The target was a Mor transcription activator domain-containing protein.

Target sequence: MSYKKAIHILPEELLELIQEYVDGECIYIPRKSNNKKEWGSNTPTREELSIRNMQIYEDYQVGYDLQYLSEKYYLSLKSIQRIVLQEKRKDI

Starting antibody Fv, numbered sequentially along each chain: VH: QVQLQESGPGLVKPSQTLSLTCSFSGFSLSAFGVQVGWIRQPSGKGLEWLAHIDLIDKKHYNPSLKSRLTISKDTSKNQVSLKITSVTAADTAVYFCAHGSYIYGNFDYWGQGTLVTVSS VL: DIQMTQSTSSLSASVGDRVTITCRASQSVYADFNWYQQKPGKAVKLLIYYANRLQSGVPSRFSGSGSGTDYTLTISSLQQEDFATYFCQQSFGGLSTFGQGTKLEIK

Predicted starting complex, target first:
């Protein structure tokens, strides 16, 4: 037994973001580097994802359709819909 | 902080391929929301967008020039390159590379530009 | 292709004037609209992005407005350093088109 359960370790919001890329599979998480961010980092930070989600919601409010946003942000329609609902709740 | 420097041949003969390199510092092409693009300006004329490239190697080209354009990146060297095939005198211009946001499709930091002249 | 029209190629004004520069898109570009300033010998400078947001480091006398197909750059009180050429740019759909430019000259 050489793996850990993500639901016990990760915040729900981070787990949901990971599931946009990998769902229902095992992944290797490498050790943290002491030097600096390394090559090929396409994984945004939590702060960068928060900024992205706010921008998606701003685009939605301007009137861009969901298919356009899916293509612009490289996300599924389902993920776009979820993000819009999440950001809308923050406004209320 | 953000700096971009264009490098090009200065003079190119008609029908040849023009190759341009943008060397940059103060940002990473792997950073969220970043794009790098090429814009040109013939003497006394307006700005013409040529191409841009983002962190996942998504490429966009000016549709009127697309068959002649190739944009590429080398993230390890902090470089973006543009090739323009089959050049004519109409390709004589100052060529700029620029950093921007693919979210807004803008260009917020520009190099000083490099002049390319197409002449026999 | 989306065409961008700056109907005025040159505009004369005096220091202290309120100046407006207009740009029309051939179709709605929503908020995918930006304004730039170019001076001879200087790097091109982004002024306004997302139709109406002021870029960091740009003086507050600059503002952008517009919706649908019609967009406006306003300089509320013209300064000596504002004499330049101004370009609009659309970025809808991941493509880009610049207007032909409006040269702002001293009267």
């Amino acid at each position: 037994m050489s793996y850990k359960k993500a639901i016990h370790i990760l915040p729900e919001e981070l787990l949901e973001l990971i599931q946009e890329y990998v769902d229902g599979e095992c992944i290797y998480i490498p050790r943290k580097s002491n030097n600096k961010k390394e090559w090929g980092s396409n994984t945004p930070t939590r702060e960068e994802l928060s900024i992205r989600n706010m921008q998606i919601y701003e685009d939605y409010q301007v009137g861009y359709d969901l298919q356009y946003l899916s293509e612009k942000y490289y996300l599924s329609l389902k993920s776009i819909q979820r993000i819009v609902l999440q950001e809308k709740r923050k406004d209320i | 902080q953000v700096q971009l420097q264009e490098s090009g041949p200065g003079l190119v003969k008609p029908s040849q391929t023009l190759s341009l390199t943008c060397s940059f510092s103060g940002f990473s092409l792997s950073a969220f929301g970043v794009q790098v693009g090429w814009i040109r300006q013939p003497s006394g004329k307006g700005l013409e967008w040529l191409a841009h490239i983002d962190l996942i190697d998504k490429k966009h080209y000016n549709p009127s020039l697309k068959s002649r354009l190739t944009i590429s990146k080398d993230t390890s060297k902090n470089q973006v390159s543009l090739k323009i095939t089959s050049v004519t005198a109409a390709d004589t211009a100052v060529y700029f590379c620029a950093h921007g946001s693919y979210i807004y499709g803008n260009f917020d930091y520009w190099g000083q530009g490099t002049l390319v002249t197409v002449s026999s | 292709d989306i065409q961008m029209t700056q109907s005025t190629s040159s505009l004369s004004a005096s220091v202290g004037d309120r100046v407006t520069i207009t740009c029309r898109a051939s179709q709605s570009v929503y908020a995918d609209f930006n304004w730039y300033q170019q001076k001879p010998g200087k790097a091109v400078k982004l002024l306004i992005y997302y139709a109406n947001r002021l870029q960091s480091g740009v003086p507050s006398r600059f503002s952008g407005s517009g919706s649908g197909t019609d967009y406006t750059l306003t300089i509320s009180s013209l300064q000596q350093e504002d004499f330049a050429t101004y370009f609009c740019q659309q970025s809808f759909g991941g493509l880009s088109t610049f207007g032909q430019g409006t040269k702002l000259e001293i009267k």

All structures and binding effects described here were computed, and none was measured.

## Round 1: VL Tyr50

VL p.Tyr50Lys appeared to compromise predicted binding severely. In CDR-L2, the tyrosine had hydrogen-bonded to the side chain and backbone of target Asp59 and rested against target Val62. Lysine could in principle pair with the aspartate, but charge probably could not replace the ring's fit. The variant could not be placed reliably, so its contacts were unknown.

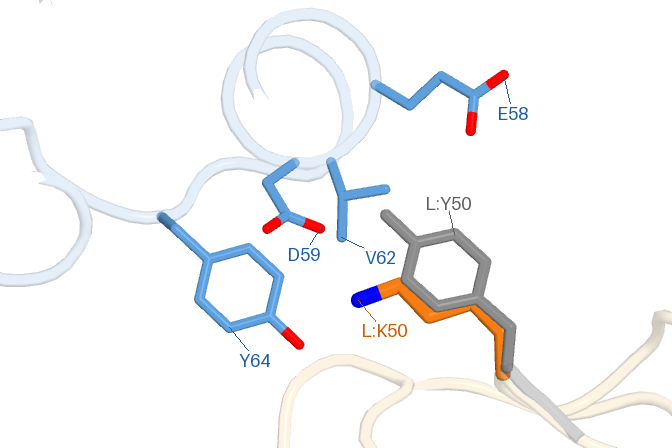
VL p.Tyr50Lys overlaid on the earlier pose, with the old side chain gray, the new one orange, and target Asp59 and Val62 blue. In every panel, a dashed line is a polar contact in that particular model; the text counts only contacts that most of the models share.

## Round 2: VH Tyr104 and VL Asp32

Combining VH p.Tyr104Ser with VL p.Asp32Phe left the running best as by far the better predicted binder. VH Tyr104, in CDR-H3, had lain against target Gln55 and hydrogen-bonded to it, while VL Asp32, in CDR-L1, had hydrogen-bonded to target Tyr64 and Tyr68. Serine lacks tyrosine's reach, and phenylalanine lacks aspartate's polar group. No dependable pose emerged, and the two effects could not be separated here.

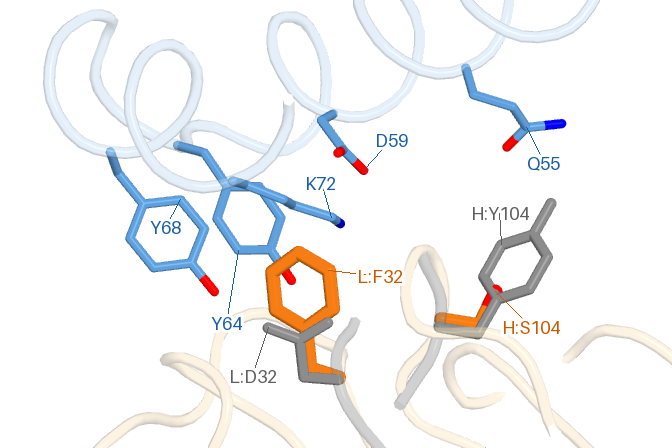
VH p.Tyr104Ser and VL p.Asp32Phe overlaid on the earlier pose, with target Gln55, Tyr64 and Tyr68.

## Round 3: VH Tyr102

The VH p.Tyr102Glu variant's modelled engagement with the target faded sharply. This CDR-H3 tyrosine had leaned on target Tyr74. The variant's placement was uncertain, but a negative charge may have been poorly suited to that aromatic surface.

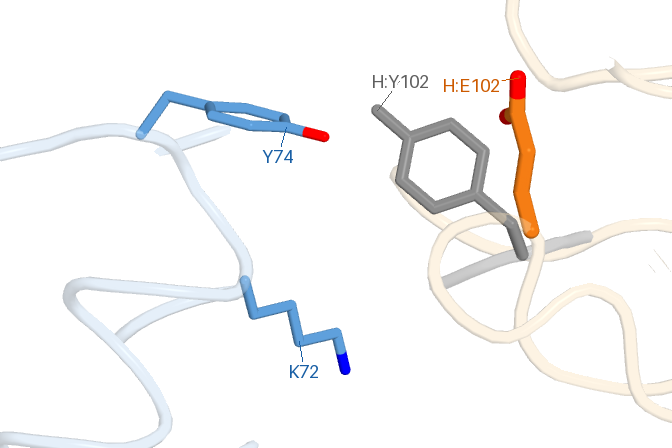
VH p.Tyr102Glu beside target Lys72 and Tyr74.

## Round 4: VH Ile103

In the predictions, VH p.Ile103Leu appeared to weaken binding. The CDR-H3 isoleucine had nestled against target Gln55 and Tyr73, its backbone hydrogen-bonding to target Lys72. Leucine differs only in branching, which suggested sensitivity to shape, although no reliable pose was available to confirm this.

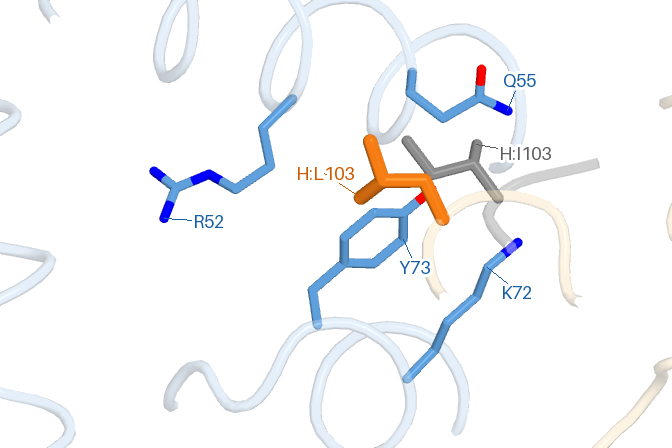
VH p.Ile103Leu among target Gln55, Lys72 and Tyr73.

## Round 5: VL Tyr50

Against VL p.Tyr50Phe, the running best remained much the stronger predicted binder. Phenylalanine kept the ring but lacked the hydroxyl needed to hydrogen-bond with target Asp59. The new contacts were unresolved, yet so large a penalty for so small a change implied that the hydroxyl mattered.

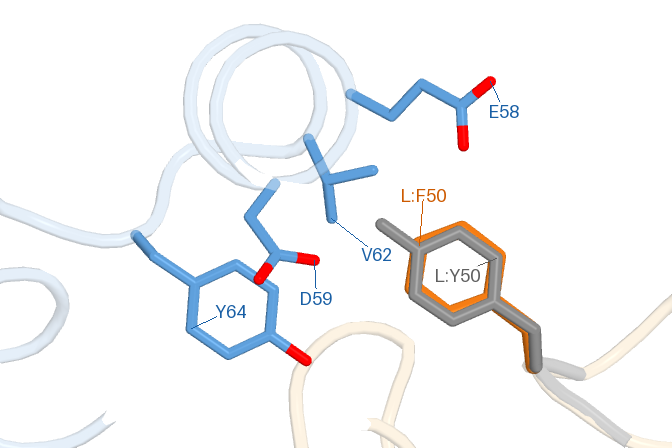
VL p.Tyr50Phe overlaid on the earlier pose, with target Asp59 and Val62.

## Round 6: VH Gly33

The VH p.Gly33Met variant's predicted engagement intensified, and it became the running best. Glycine at this CDR-H1 position had made no persistent contact, whereas methionine reached target Arg52. Neighboring VH Phe32 also gained contact with target Pro44. The flexible, nonpolar side chain plausibly filled unused space beside the arginine.

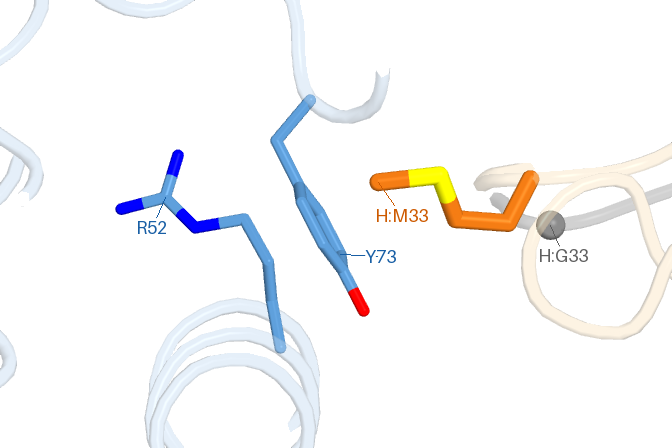
VH p.Gly33Met beside target Arg52 and Tyr73.

## Round 7: VH Tyr102 and Ile103

Together, VH p.Tyr102Ile and p.Ile103Met appeared to boost computed binding greatly, and both were carried forward. In the previous running best, VH Tyr102 had hydrogen-bonded to target Tyr74 and the backbone of target Lys72; isoleucine only grazed them. VH Met103 kept the contact with target Gln55 and the backbone bond to Lys72, but not the contact with Tyr73.

Elsewhere, VH Met33, VH Asp54 and VL Tyr50 settled against target Tyr73, Tyr74 and Gln55, respectively. A smaller residue beside a more flexible one may have let the surrounding loops seat better, but neither substitution could be credited alone.

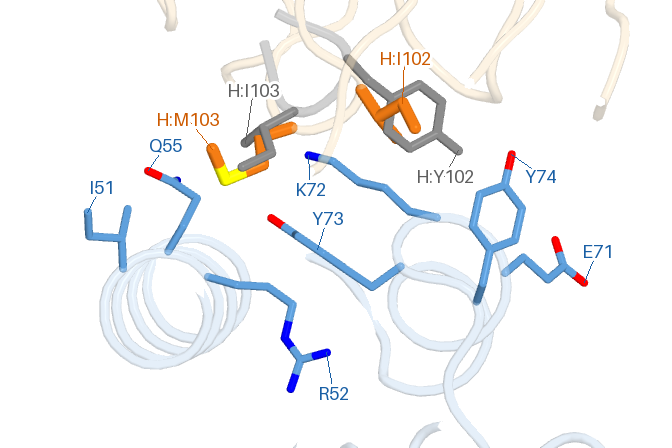
VH p.Tyr102Ile and p.Ile103Met with target Gln55, Lys72, Tyr73 and Tyr74.

## Round 8: VH Ile56 and Met103

With VH p.Ile56Trp and p.Met103Trp introduced, predicted binding fell far below that of the running best. VH Trp56, in CDR-H2, still touched target Tyr74, and VH Trp103 spread across target Ile51, Arg52, Gln55 and Tyr73. However, the packing gained elsewhere in round 7 disappeared. Added bulk at either position may have displaced neighboring loops.

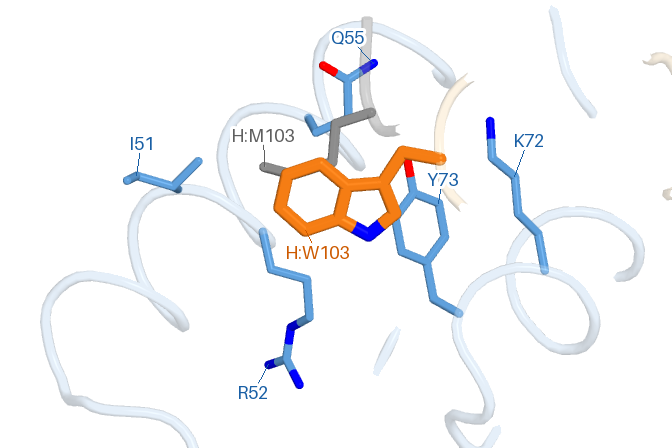
VH p.Met103Trp among target Ile51, Arg52, Gln55 and Tyr73.

## Round 9: VH Tyr104

The VH p.Tyr104Ser variant's computed engagement faded. Tyrosine had supplied packing and a hydrogen bond at target Gln55, whereas serine, presumably too short, held no lasting contact. The milder loss than in round 2 suggested that VL p.Asp32Phe had also been costly, although the backgrounds differed.

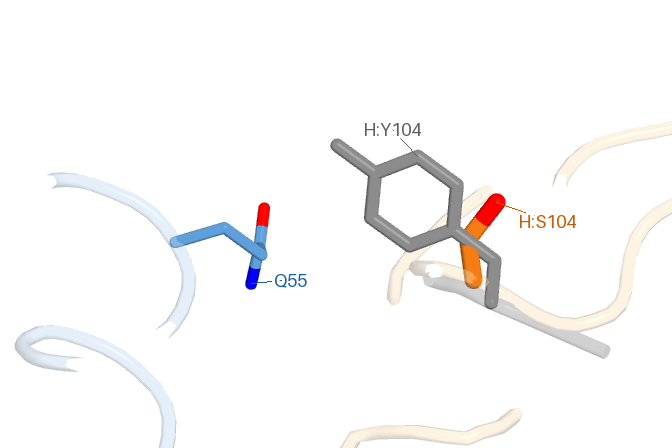
VH p.Tyr104Ser beside target Gln55.

## Round 10: VH Leu55

VH p.Leu55Trp appeared to improve predicted binding and joined the running best. Leucine in this CDR-H2 position had not consistently reached the target. Tryptophan lay against target Tyr74, probably because its broad ring could span the gap, and VH Met33 regained contact with target Arg52.

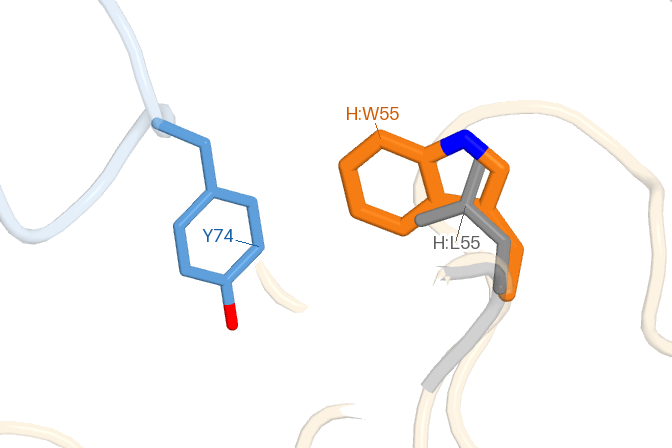
VH p.Leu55Trp beside target Tyr74.

## Round 11: VH Ile56

With VH p.Ile56Lys, the running best was roughly matched in predicted binding and stayed in place. Lysine touched target Tyr74 as isoleucine had, perhaps through its hydrocarbon stem. VH Trp55 lost its contact with that tyrosine, and the contacts did not explain why this carried no evident cost.

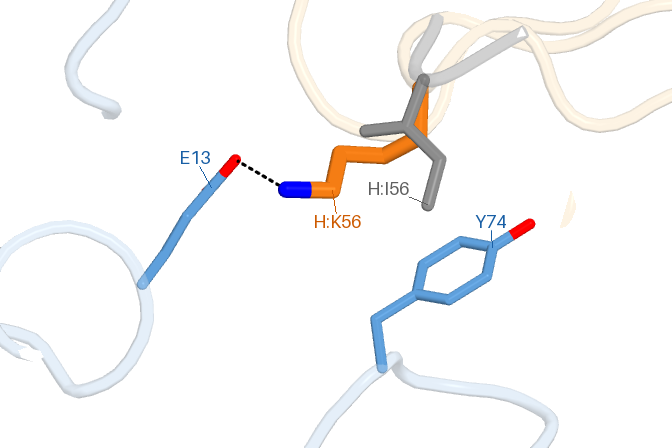
VH p.Ile56Lys with target Glu13 and Tyr74.

## Round 12: VL Tyr30

The VL p.Tyr30Val variant's modelled engagement remained steady, and it was not adopted. The CDR-L1 tyrosine had covered target Val62, Gly63 and Tyr64. Valine gave up only Gly63, while the backbone of VL Val29 gained a hydrogen bond to target Tyr64. The ring therefore seemed dispensable.

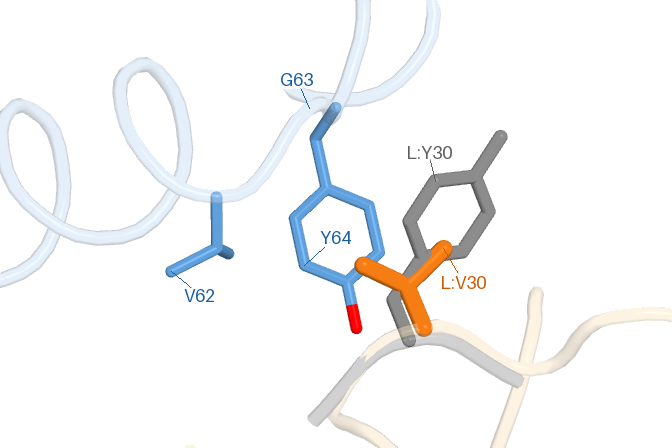
VL p.Tyr30Val beside target Val62, Gly63 and Tyr64.

## Round 13: VL Tyr30

VL p.Tyr30Gln appeared neutral for predicted binding and was likewise set aside. Glutamine retained contact only with target Tyr64, while VL Tyr50 took up contact with target Val62. Tolerance of both polar and nonpolar replacements pointed to a permissive position.

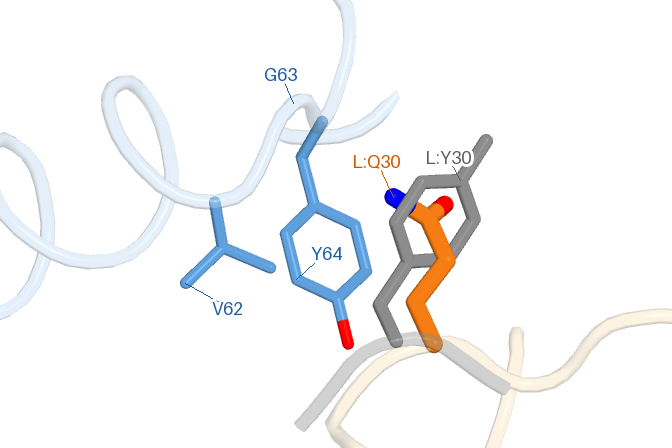
VL p.Tyr30Gln beside target Val62, Gly63 and Tyr64.

## Round 14: VH Ile102

Introducing VH p.Ile102Lys gave a predicted binder about equal to the running best, which was retained. Both side chains rested on target Tyr74, and contact with target Arg52 passed from VH Met33 to VH Met103. Positive charge thus seemed better tolerated than the glutamate of round 3, albeit in a different background.

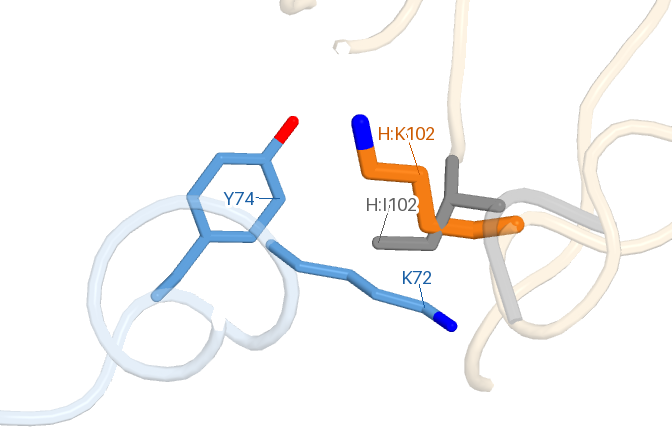
VH p.Ile102Lys beside target Lys72 and Tyr74.

## Round 15: VL Gly93

The VL p.Gly93Arg variant's expected engagement held level, so glycine stayed. In CDR-L3, arginine exchanged a backbone hydrogen bond to target Tyr68 for packing against that residue and a salt bridge with target Glu71. Meanwhile, VL Asp32 lost its salt bridge with target Lys72. Gains and losses may have cancelled.

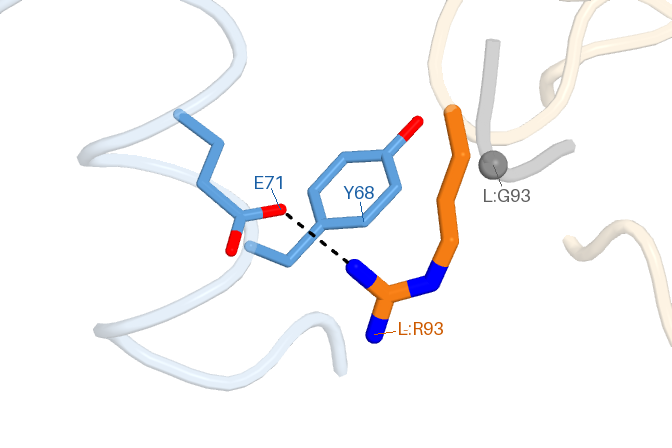
VL p.Gly93Arg with target Tyr68 and Glu71.

## Round 16: VL Tyr50 and Arg53

VL p.Tyr50Trp with VL p.Arg53Glu appeared to compromise computed binding heavily. Tryptophan touched target Asp59 and Tyr64 but lacked tyrosine's hydrogen bonds to Gln55 and Asp59. VL Arg53, also in CDR-L2, had hydrogen-bonded to target Gln55 and formed a salt bridge with target Glu58. Its replacement made no stable contact and may have been repelled by Glu58. Each substitution's share remained unknown.

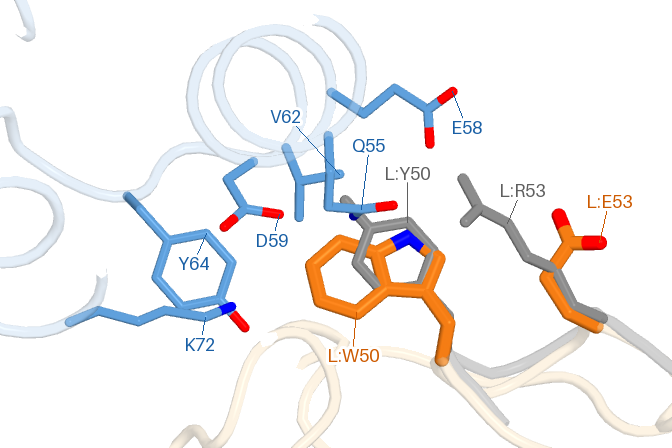
VL p.Tyr50Trp and p.Arg53Glu with target Gln55, Glu58, Asp59 and Tyr64.

## The resulting design and the target's preferences

The best design overall carried VH p.Gly33Met, p.Leu55Trp, p.Tyr102Ile and p.Ile103Met. It was predicted to bind far better than the start, with a confidently modelled interface.

Final sequence: VH: QVQLQESGPGLVKPSQTLSLTCSFSGFSLSAFMVQVGWIRQPSGKGLEWLAHIDWIDKKHYNPSLKSRLTISKDTSKNQVSLKITSVTAADTAVYFCAHGSIMYGNFDYWGQGTLVTVSS VL: DIQMTQSTSSLSASVGDRVTITCRASQSVYADFNWYQQKPGKAVKLLIYYANRLQSGVPSRFSGSGSGTDYTLTISSLQQEDFATYFCQQSFGGLSTFGQGTKLEIK

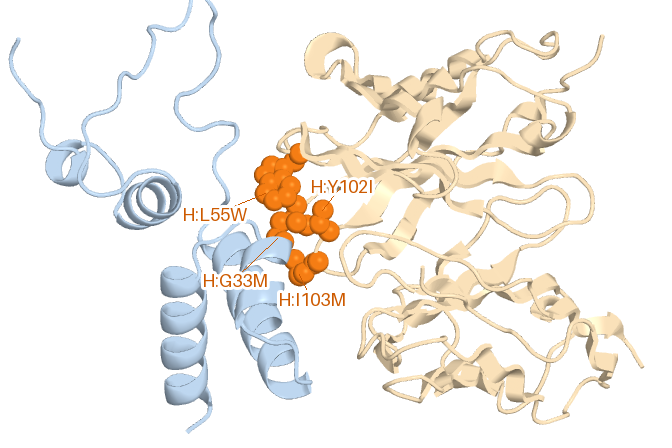
The final complex, with the target pale blue, the binder pale orange and the substituted side chains as orange spheres.

The predictions favored specific polar partners along the target helix bearing Gln55, Glu58 and Asp59: tyrosines at VL 50 and VH 104 and, on less direct evidence, arginine at VL 53. Aspartate at VL 32, also changed only in a pair, appeared to suit target Tyr64, Tyr68 and Lys72. Around target Arg52, Tyr73 and Tyr74, they favored nonpolar packing from methionine at VH 33, tryptophan at VH 55, and the combination of VH Ile102 with Met103.

VL 30 and 93 tolerated the replacements tried, and VH 56 and 102 accepted lysine. The predictions argued against removing the VL Tyr50 hydroxyl, shortening VH 104 to serine, placing glutamate at VH 102 or leucine at VH 103, and putting tryptophan at both VH 56 and 103.